The target was putative odorant-binding protein 19a from Panheteroptera.

Target sequence: MGPSRTIVLVTTFTLTTLLLITNTNGAMSEAQMKQAMKTLRGMCLGKSGVTTETLDKMQEGVFNDDDRNLKCYLGCIMGMLQVVKNNKISLKMVKSQVAKMLEPDMGKRLIAAFEGCKDTVGEDNCDLAYKFAKCIYVADSSAFIVP

Starting minibinder sequence: SAREDMRLYLTIMSQAGRTKEELLETGTAMVRYHYDHSDDGLSDEERERKKAEMIAGLPETIEEIAAEVAAAAQ

Backbone model:
């Protein structure tokens, strides 16, 4: 238990404690968020046939009203997140989880956008999810995150 | 596979502090969505059977995930 081992242990503990403190602030780490979004993308990308180029463009605000694959990708994502089910929007699950996943200010903005868009209607789950995503982007583009 | 992807997602959510009850609710929704929107050529009976089997297995999968996450935090 030499002095150098004590210093290393204290330094390691302090750094680990700081990471835990930031995570207990009610937000996922950037690495956890990226991994979660990548996993959701992997689950829905092959089912829809959408291209990663189309998804990257939509993250920048370039929507495509004629791309059924894009709409059904969003339907898959929002179905997995329990936002869209049986051609209806439900915010109960996503609101309870947003405060735990996002920084508080971003979480409040996203929830406000969701509430402002909850009356969106569509012809089916794919169409509904697409229109909901567009509504959110228009309401608050800085809160718009595409998995 | 869809099972592997779901397990990974639930593991990330567990690492982020989600409860076992929340994981079960999320996993159940993911399984239902997967089978309700599959174009896999299965009969309705086969699809319902596979869906029920995967949902029934979720509690054990979630216990395994929680134990793995707890062990990694040691």
């Amino acid at each position: 238990m030499g002095p150098s081992r004590t210093i290393v242990l204290v330094t390691t503990f302090t750094l680990t404690t700081l990471l835990l403190i930031t995570n207990t602030n009610g937000a996922m780490s950037e690495a956890q968020m990226k991994q979660a979004m990548k996993t959701l993308r992997g689950m829905c990308l092959g089912k829809s046939g959408v291209t990663t180029e189309t998804l990257d463009k939509m993250q920048e605000g370039v929507f495509n009203d004629d791309d059924r694959n894009l709409k059904c990708y969003l339907g898959c994502i929002m179905g997995m997140l329990q936002v869209v089910k049986n051609n209806k929007i439900s915010l109960k699950m996503v609101k309870s989880q947003v405060a735990k996943m996002l920084e508080p200010d971003m979480g409040k903005r996203l929830i406000a956008a969701f509430e402002g868009c909850k009356d969106t209607v569509g012809e089916d789950n794919c169409d509904l999810a697409y229109k909901f995503a567009k509504c959110i982007y228009v309401a608050d583009s800085s809160a718009f995150i595409v998995p | 596979s869809a099972r592997e992807d779901m397990r990974l997602y639930l593991t990330i959510m567990s690492q982020a502090g989600r409860t076992k009850e929340e994981l079960l609710e999320t996993g159940t929704a993911m399984v239902r969505y997967h089978y309700d929107h599959s174009d896999d050529g299965l009969s309705d009976e086969e699809r319902e059977r596979k869906k029920a089997e995967m949902i029934a297995g979720l509690p054990e999968t979630i216990e395994e995930i929680a134990a793995e996450v707890a062990a990694a935090a040691q």

All structures and all changes in binding were computed, not measured.

The likely effect of Y9H/R18K was much weaker binding than in the starting design. Tyr9, in the binder's first helix, had packed against target Ala36 and Leu40, while Arg18, in the following loop, lay against the like-charged target Lys100. The variant could not be placed reliably. Histidine offers less nonpolar surface than tyrosine, which may have mattered, and lysine kept the charge repulsion.

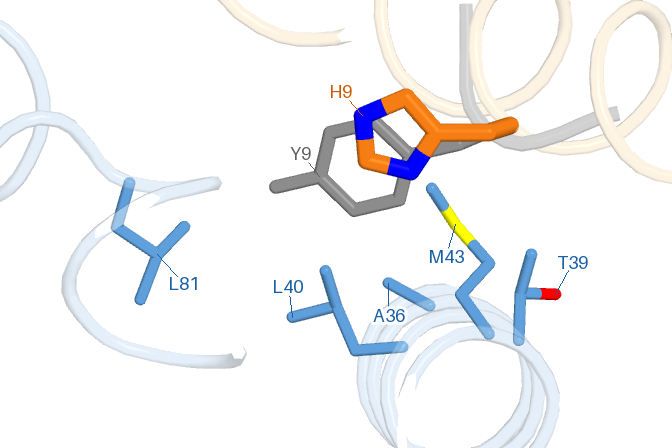
Y9H overlaid on the earlier pose near target Ala36 and Leu40, with the old side chain gray, the new one orange and target residues blue. Only one of the repeated predictions is pictured each time, with dashes for its possible hydrogen bonds; the description keeps to bonds found in a majority of the models.

Y9Q/A29L/S38I seemed to hurt predicted binding severely, and no dependable pose emerged. A polar side chain replaced the ring at binder position 9. Bulk was added at Ala29, which had packed on target Gln82 from the second helix, and at loop residue Ser38, which had grazed target Lys47. Either lost packing or crowding could have been responsible.

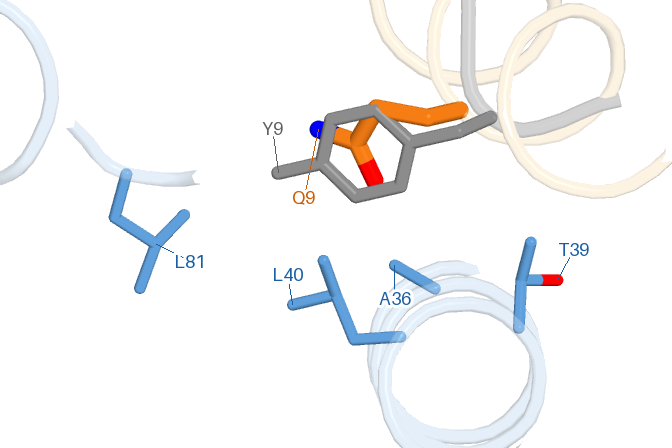
Y9Q overlaid on the earlier pose near target Ala36, Thr39 and Leu40.

The modelled interface of I12A/Q15L was far worse than that of the starting design. In the binder's first helix, Ile12 had covered target Gln32, Gln35 and Ala36, whereas Gln15 only brushed Gln32. The variant's position was uncertain, plausibly because alanine was too short to cover that surface.

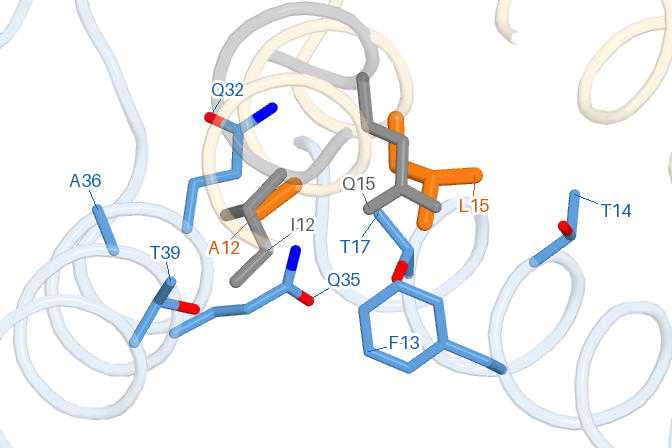
I12A and Q15L with target Gln32, Gln35, Ala36 and Thr39.

D5L/E25I was predicted to be a much weaker binder. Asp5 of the first helix had rested on target Met43, and Glu25 of the second on target Met93. Hydrophobic replacements might ordinarily suit methionine neighbors, yet no convincing complex formed, and the earlier contacts did not explain why.

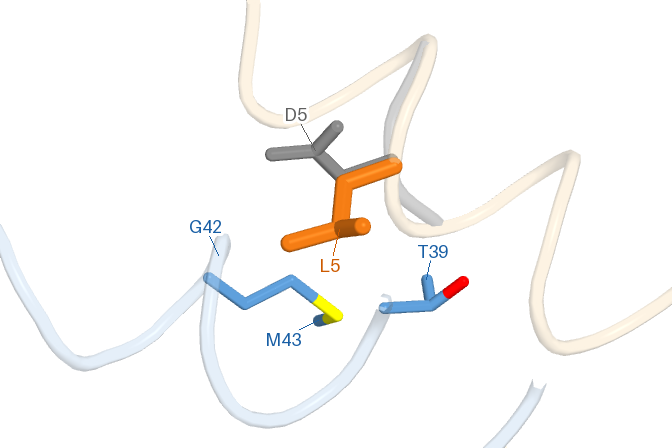
D5L overlaid on the earlier pose near target Thr39, Gly42 and Met43.

With L8I/M13F/E22S, binding was expected to weaken sharply. Binder Leu8 had lightly touched target Gln35 and Thr39, Met13 had packed on target Met28, and Glu22 had formed a salt bridge with target Lys100. No pose could be trusted. Serine gave up the charge pairing and phenylalanine was stiffer than methionine, but their effects could not be separated.

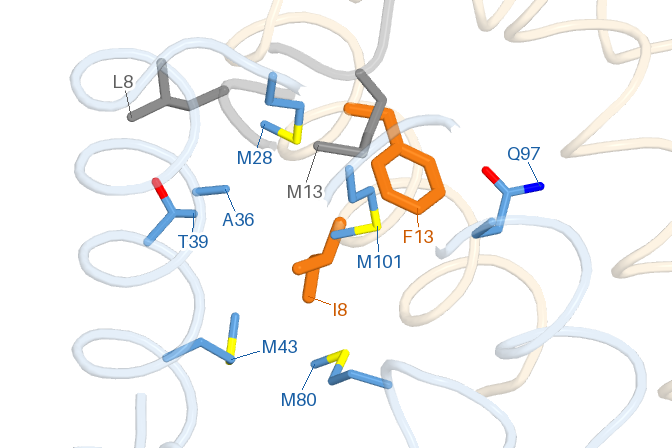
M13F and L8I with target Met28, Ala36 and Thr39.

D5Q/Y9S/E64Q appeared very damaging to predicted binding and left the pose unresolved. Glu64, in the binder's third helix, had no lasting target contact, so the likelier causes were the changes to Asp5, beside target Met43, and Tyr9. Serine would preserve little of the ring's packing on target Ala36 and Leu40.

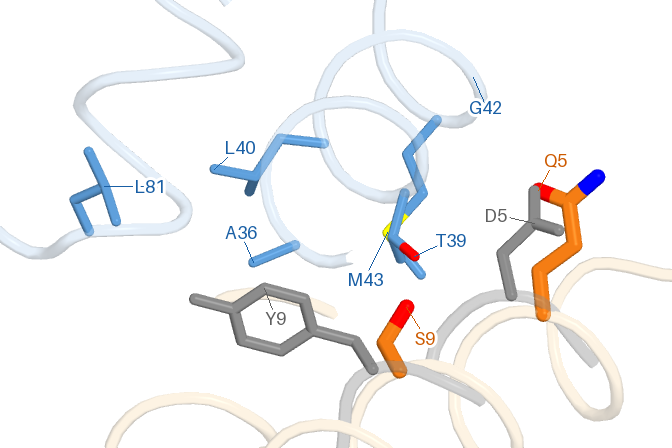
Y9S and D5Q with target Ala36, Leu40 and Met43.

The computed interface of L8E/E25Q was better than that of the starting design. Where binder Leu8 had made only glancing contact, Glu8 packed on target Gln35 and hydrogen-bonded to it. Gln25 lost the packing of Glu25 on target Met93 and merely skimmed that residue and Gln82. The new hydrogen bond may have helped, as may removing the charge at position 25. Both replacements were kept, making this the best design so far.

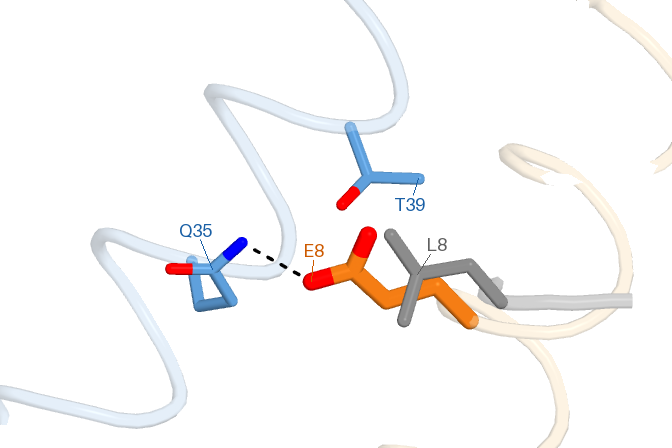
L8E with target Gln35 and Thr39.

Relative to that design, T26M/M30S was modelled as a far weaker binder. In the second helix, Met30 had packed on target Met43 and Met80, but Ser30 reached only Met80. Met26 made faint contacts with target Met80, Gln82 and Gln97, where Thr26 had just touched Gln97. The first helix also lost some packing, although binder Tyr9 and Tyr33 gained some. Shortening residue 30 probably left the target's methionines poorly covered.

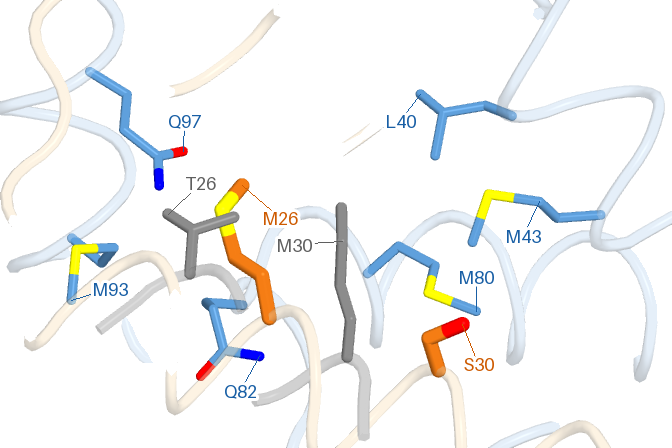
M30S and T26M with target Met43, Met80, Gln82 and Gln97.

The likely result of M6Q/E8P was a large loss of binding, with no credible placement on the target. Binder Met6 had only grazed target Met43, while Glu8 had hydrogen-bonded to target Gln35. Proline could not make that bond and, lacking a backbone NH, may also have distorted the first helix.

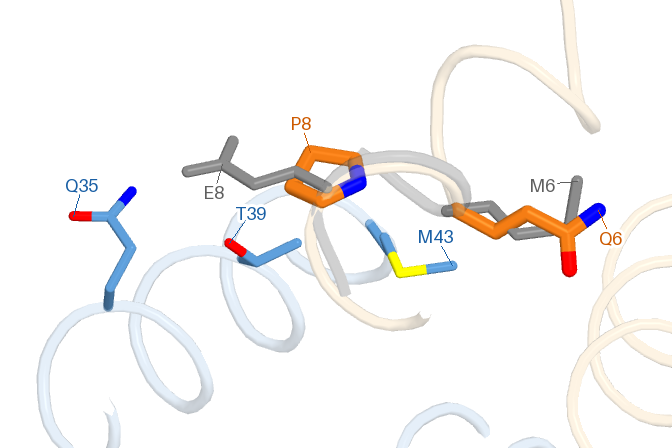
E8P and M6Q overlaid on the earlier pose near target Gln35, Thr39 and Met43.

T26S/S43D seemed to help predicted binding. Binder residue 26 traded slight contact with target Gln97 for slight contact with Gln82, and the binder's loop residue 43 had no persistent target contact before or after. Elsewhere, binder Asp5 gained packing on target Gly42, and Glu8 on target Thr39. The benefit may therefore have been indirect, through better seating of the first helix. Both replacements were carried forward.

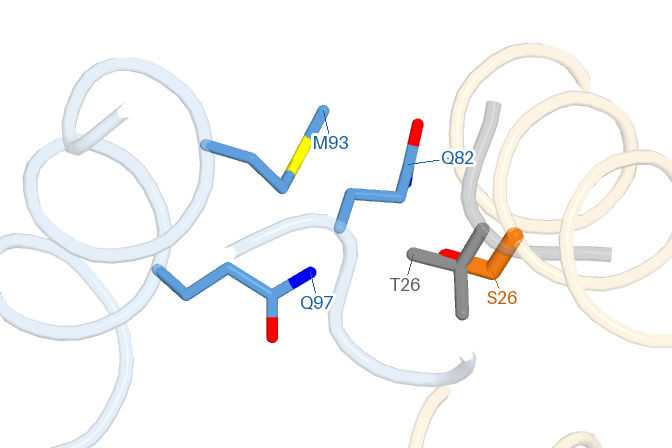
T26S with target Gln82, Met93 and Gln97.

I12M/Q15S/Y33W gave a modelled interface far poorer than that of the best design so far. Tyr33, in the second helix, had packed on target Gly75, Cys76, Gly79 and Met80 and hydrogen-bonded to the backbone of the first two. Trp33 kept the packing and reached target Asn125 but lost those bonds, suggesting that the tyrosine hydroxyl mattered. Binder Met12 exchanged target Gln32 for Thr39, Ser15 remained marginal, and the packing just gained by Asp5 and Glu8 disappeared.

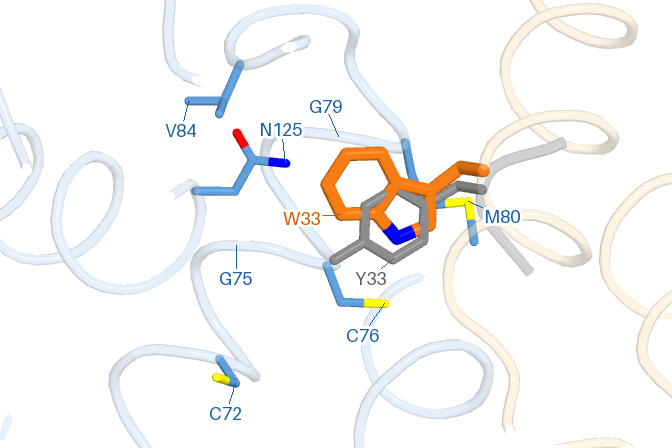
Y33W with target Gly75, Cys76, Gly79, Met80 and Asn125.

R18Y/E45D was expected to bind more weakly. Binder Arg18 had by then formed a hydrogen bond to target Gln97 while lying on Lys100; Tyr18 lost the bond and packed on target Met28 and Lys100. Residue 45, in the third helix, stayed clear of the target. Binder Tyr9 gained packing on target Thr39, but Asp5 and Glu8 lost contacts, so the bulky ring may have shifted the first helix.

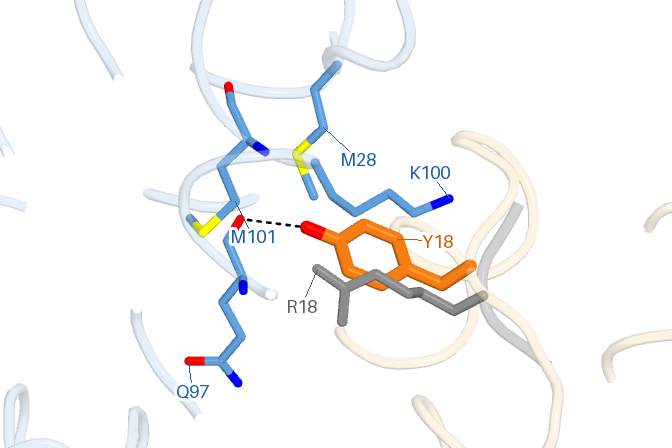
R18Y with target Met28, Gln97 and Lys100.

The predicted effect of D5K/I12M/E22Q was a steep drop in binding, without a reliable pose. The replacements reversed the charge of binder Asp5, beside target Thr39 and Gly42, removed the branched Ile12, and eliminated the salt bridge from Glu22 to target Lys100. A more positive binder might suit this lysine-bearing surface poorly, though no single cause was isolated.

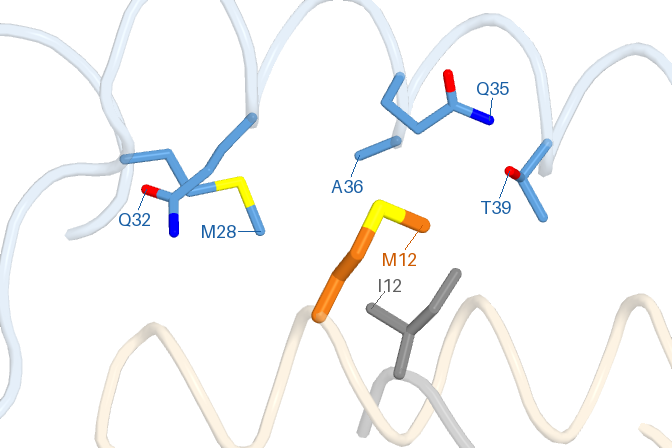
I12M with target Gln32, Gln35 and Ala36.

Y9P/A29I appeared to impair modelled binding greatly, and the binder found no well-defined position. Its Tyr9 had been packing on target Ala36, Leu40 and Met43; proline would remove that ring and could kink the helix. Isoleucine may also have crowded target Gln82, against which binder Ala29 had fitted.

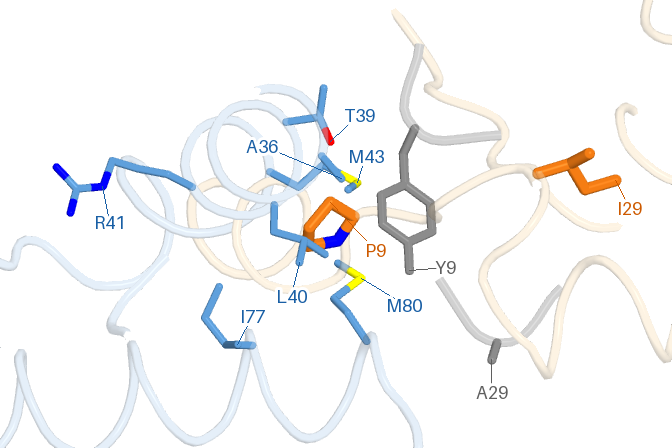
Y9P and A29I overlaid on the earlier pose with target Ala36, Leu40, Met43 and Met80.

For D5T/Y9K/S38F, the computed interface was far worse than that of the best design so far, and the pose was again unreliable. Lysine would bring a charge to the nonpolar target patch at Ala36, Leu40 and Met43 that binder Tyr9 had covered. Changing Asp5 near target Thr39 and Gly42, or enlarging Ser38 near target Lys47, may have added to the loss.

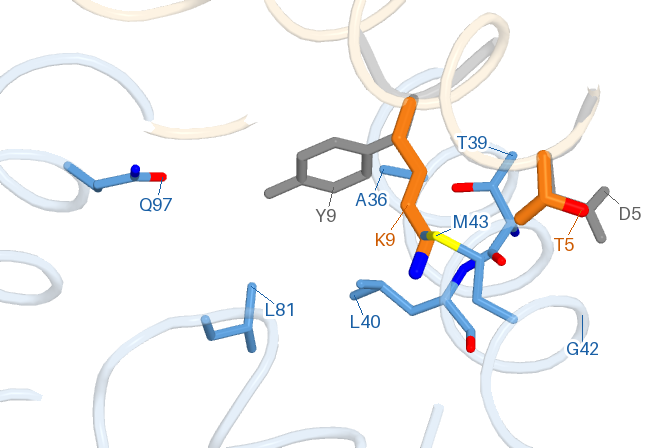
Y9K and D5T overlaid on the earlier pose near target Ala36, Thr39, Leu40 and Met43.

A2F/E8L/R18Q was predicted to be a stronger binder. At the start of the first helix, Ala2 had hardly reached target Met43, whereas Phe2 packed on both Met43 and Met80, a natural match for an aromatic ring. The restored Leu8 kept the packing on target Gln35 and Thr39 without the hydrogen bond. Gln18 only brushed target Gln97 and Lys100, giving up a hydrogen bond but removing a positive charge near the lysine. New hydrogen bonds joined binder Gln15, Ser26 and His34 to target Gln32, Gln97 and Lys47, respectively. The gain could not be assigned to one replacement, and all three were kept.

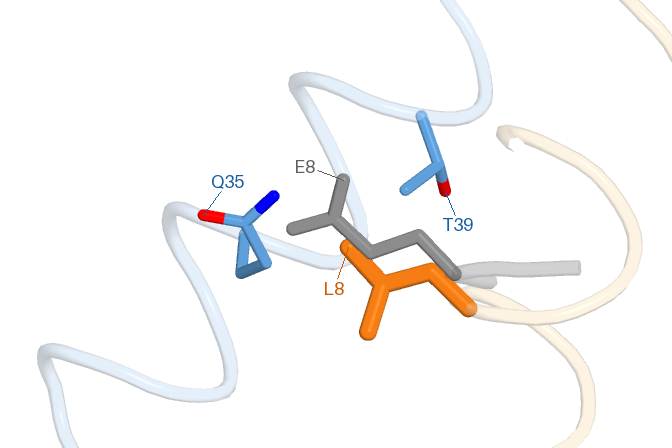
E8L with target Gln35 and Thr39.

This variant was the best overall, with a confidently modelled interface and far better predicted binding than the starting design, from which it differed by A2F/R18Q/E25Q/T26S/S43D.

Final sequence: SFREDMRLYLTIMSQAGQTKEELLQSGTAMVRYHYDHSDDGLDDEERERKKAEMIAGLPETIEEIAAEVAAAAQ

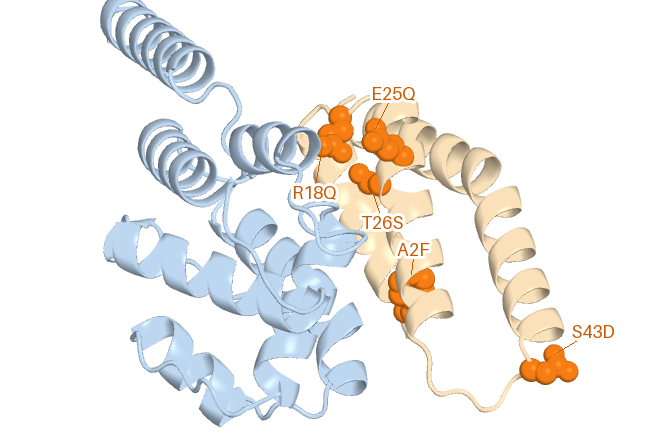
The final complex, with the target pale blue, the binder pale orange and side chains differing from the start as orange spheres.

Taken together, the predictions favored large nonpolar or aromatic side chains over the target's hydrophobic surface. Binder Phe2 and Met30 covered target Met43 and Met80, Tyr9 covered Ala36, Leu40 and Met43, Ile12 lay on Gln32, Gln35 and Ala36, and Met13 met Met28 and Met101. Tyr33 combined packing on target Gly79 and Met80 with a hydrogen bond to the Cys76 backbone.

Around this core, the predictions favored uncharged, hydrogen-bonding binder residues: Gln15, Gln25 and Ser26 facing target Gln32, Gln82 and Gln97, and His34 and Ser38 facing target Lys47. Binder position 8 accepted leucine or glutamate, and position 18 accepted a neutral glutamine. Every variant that replaced binder Asp5, Tyr9, Ile12 or Glu22 fared much worse, although the Glu22 salt bridge was not among the final contacts. Since replacements were always made in groups, these preferences remained inferences. The predictions argued for avoiding proline in the first helix, shortened core side chains, loss of the Tyr33 hydroxyl, and added bulk at binder positions 26, 29 and 38.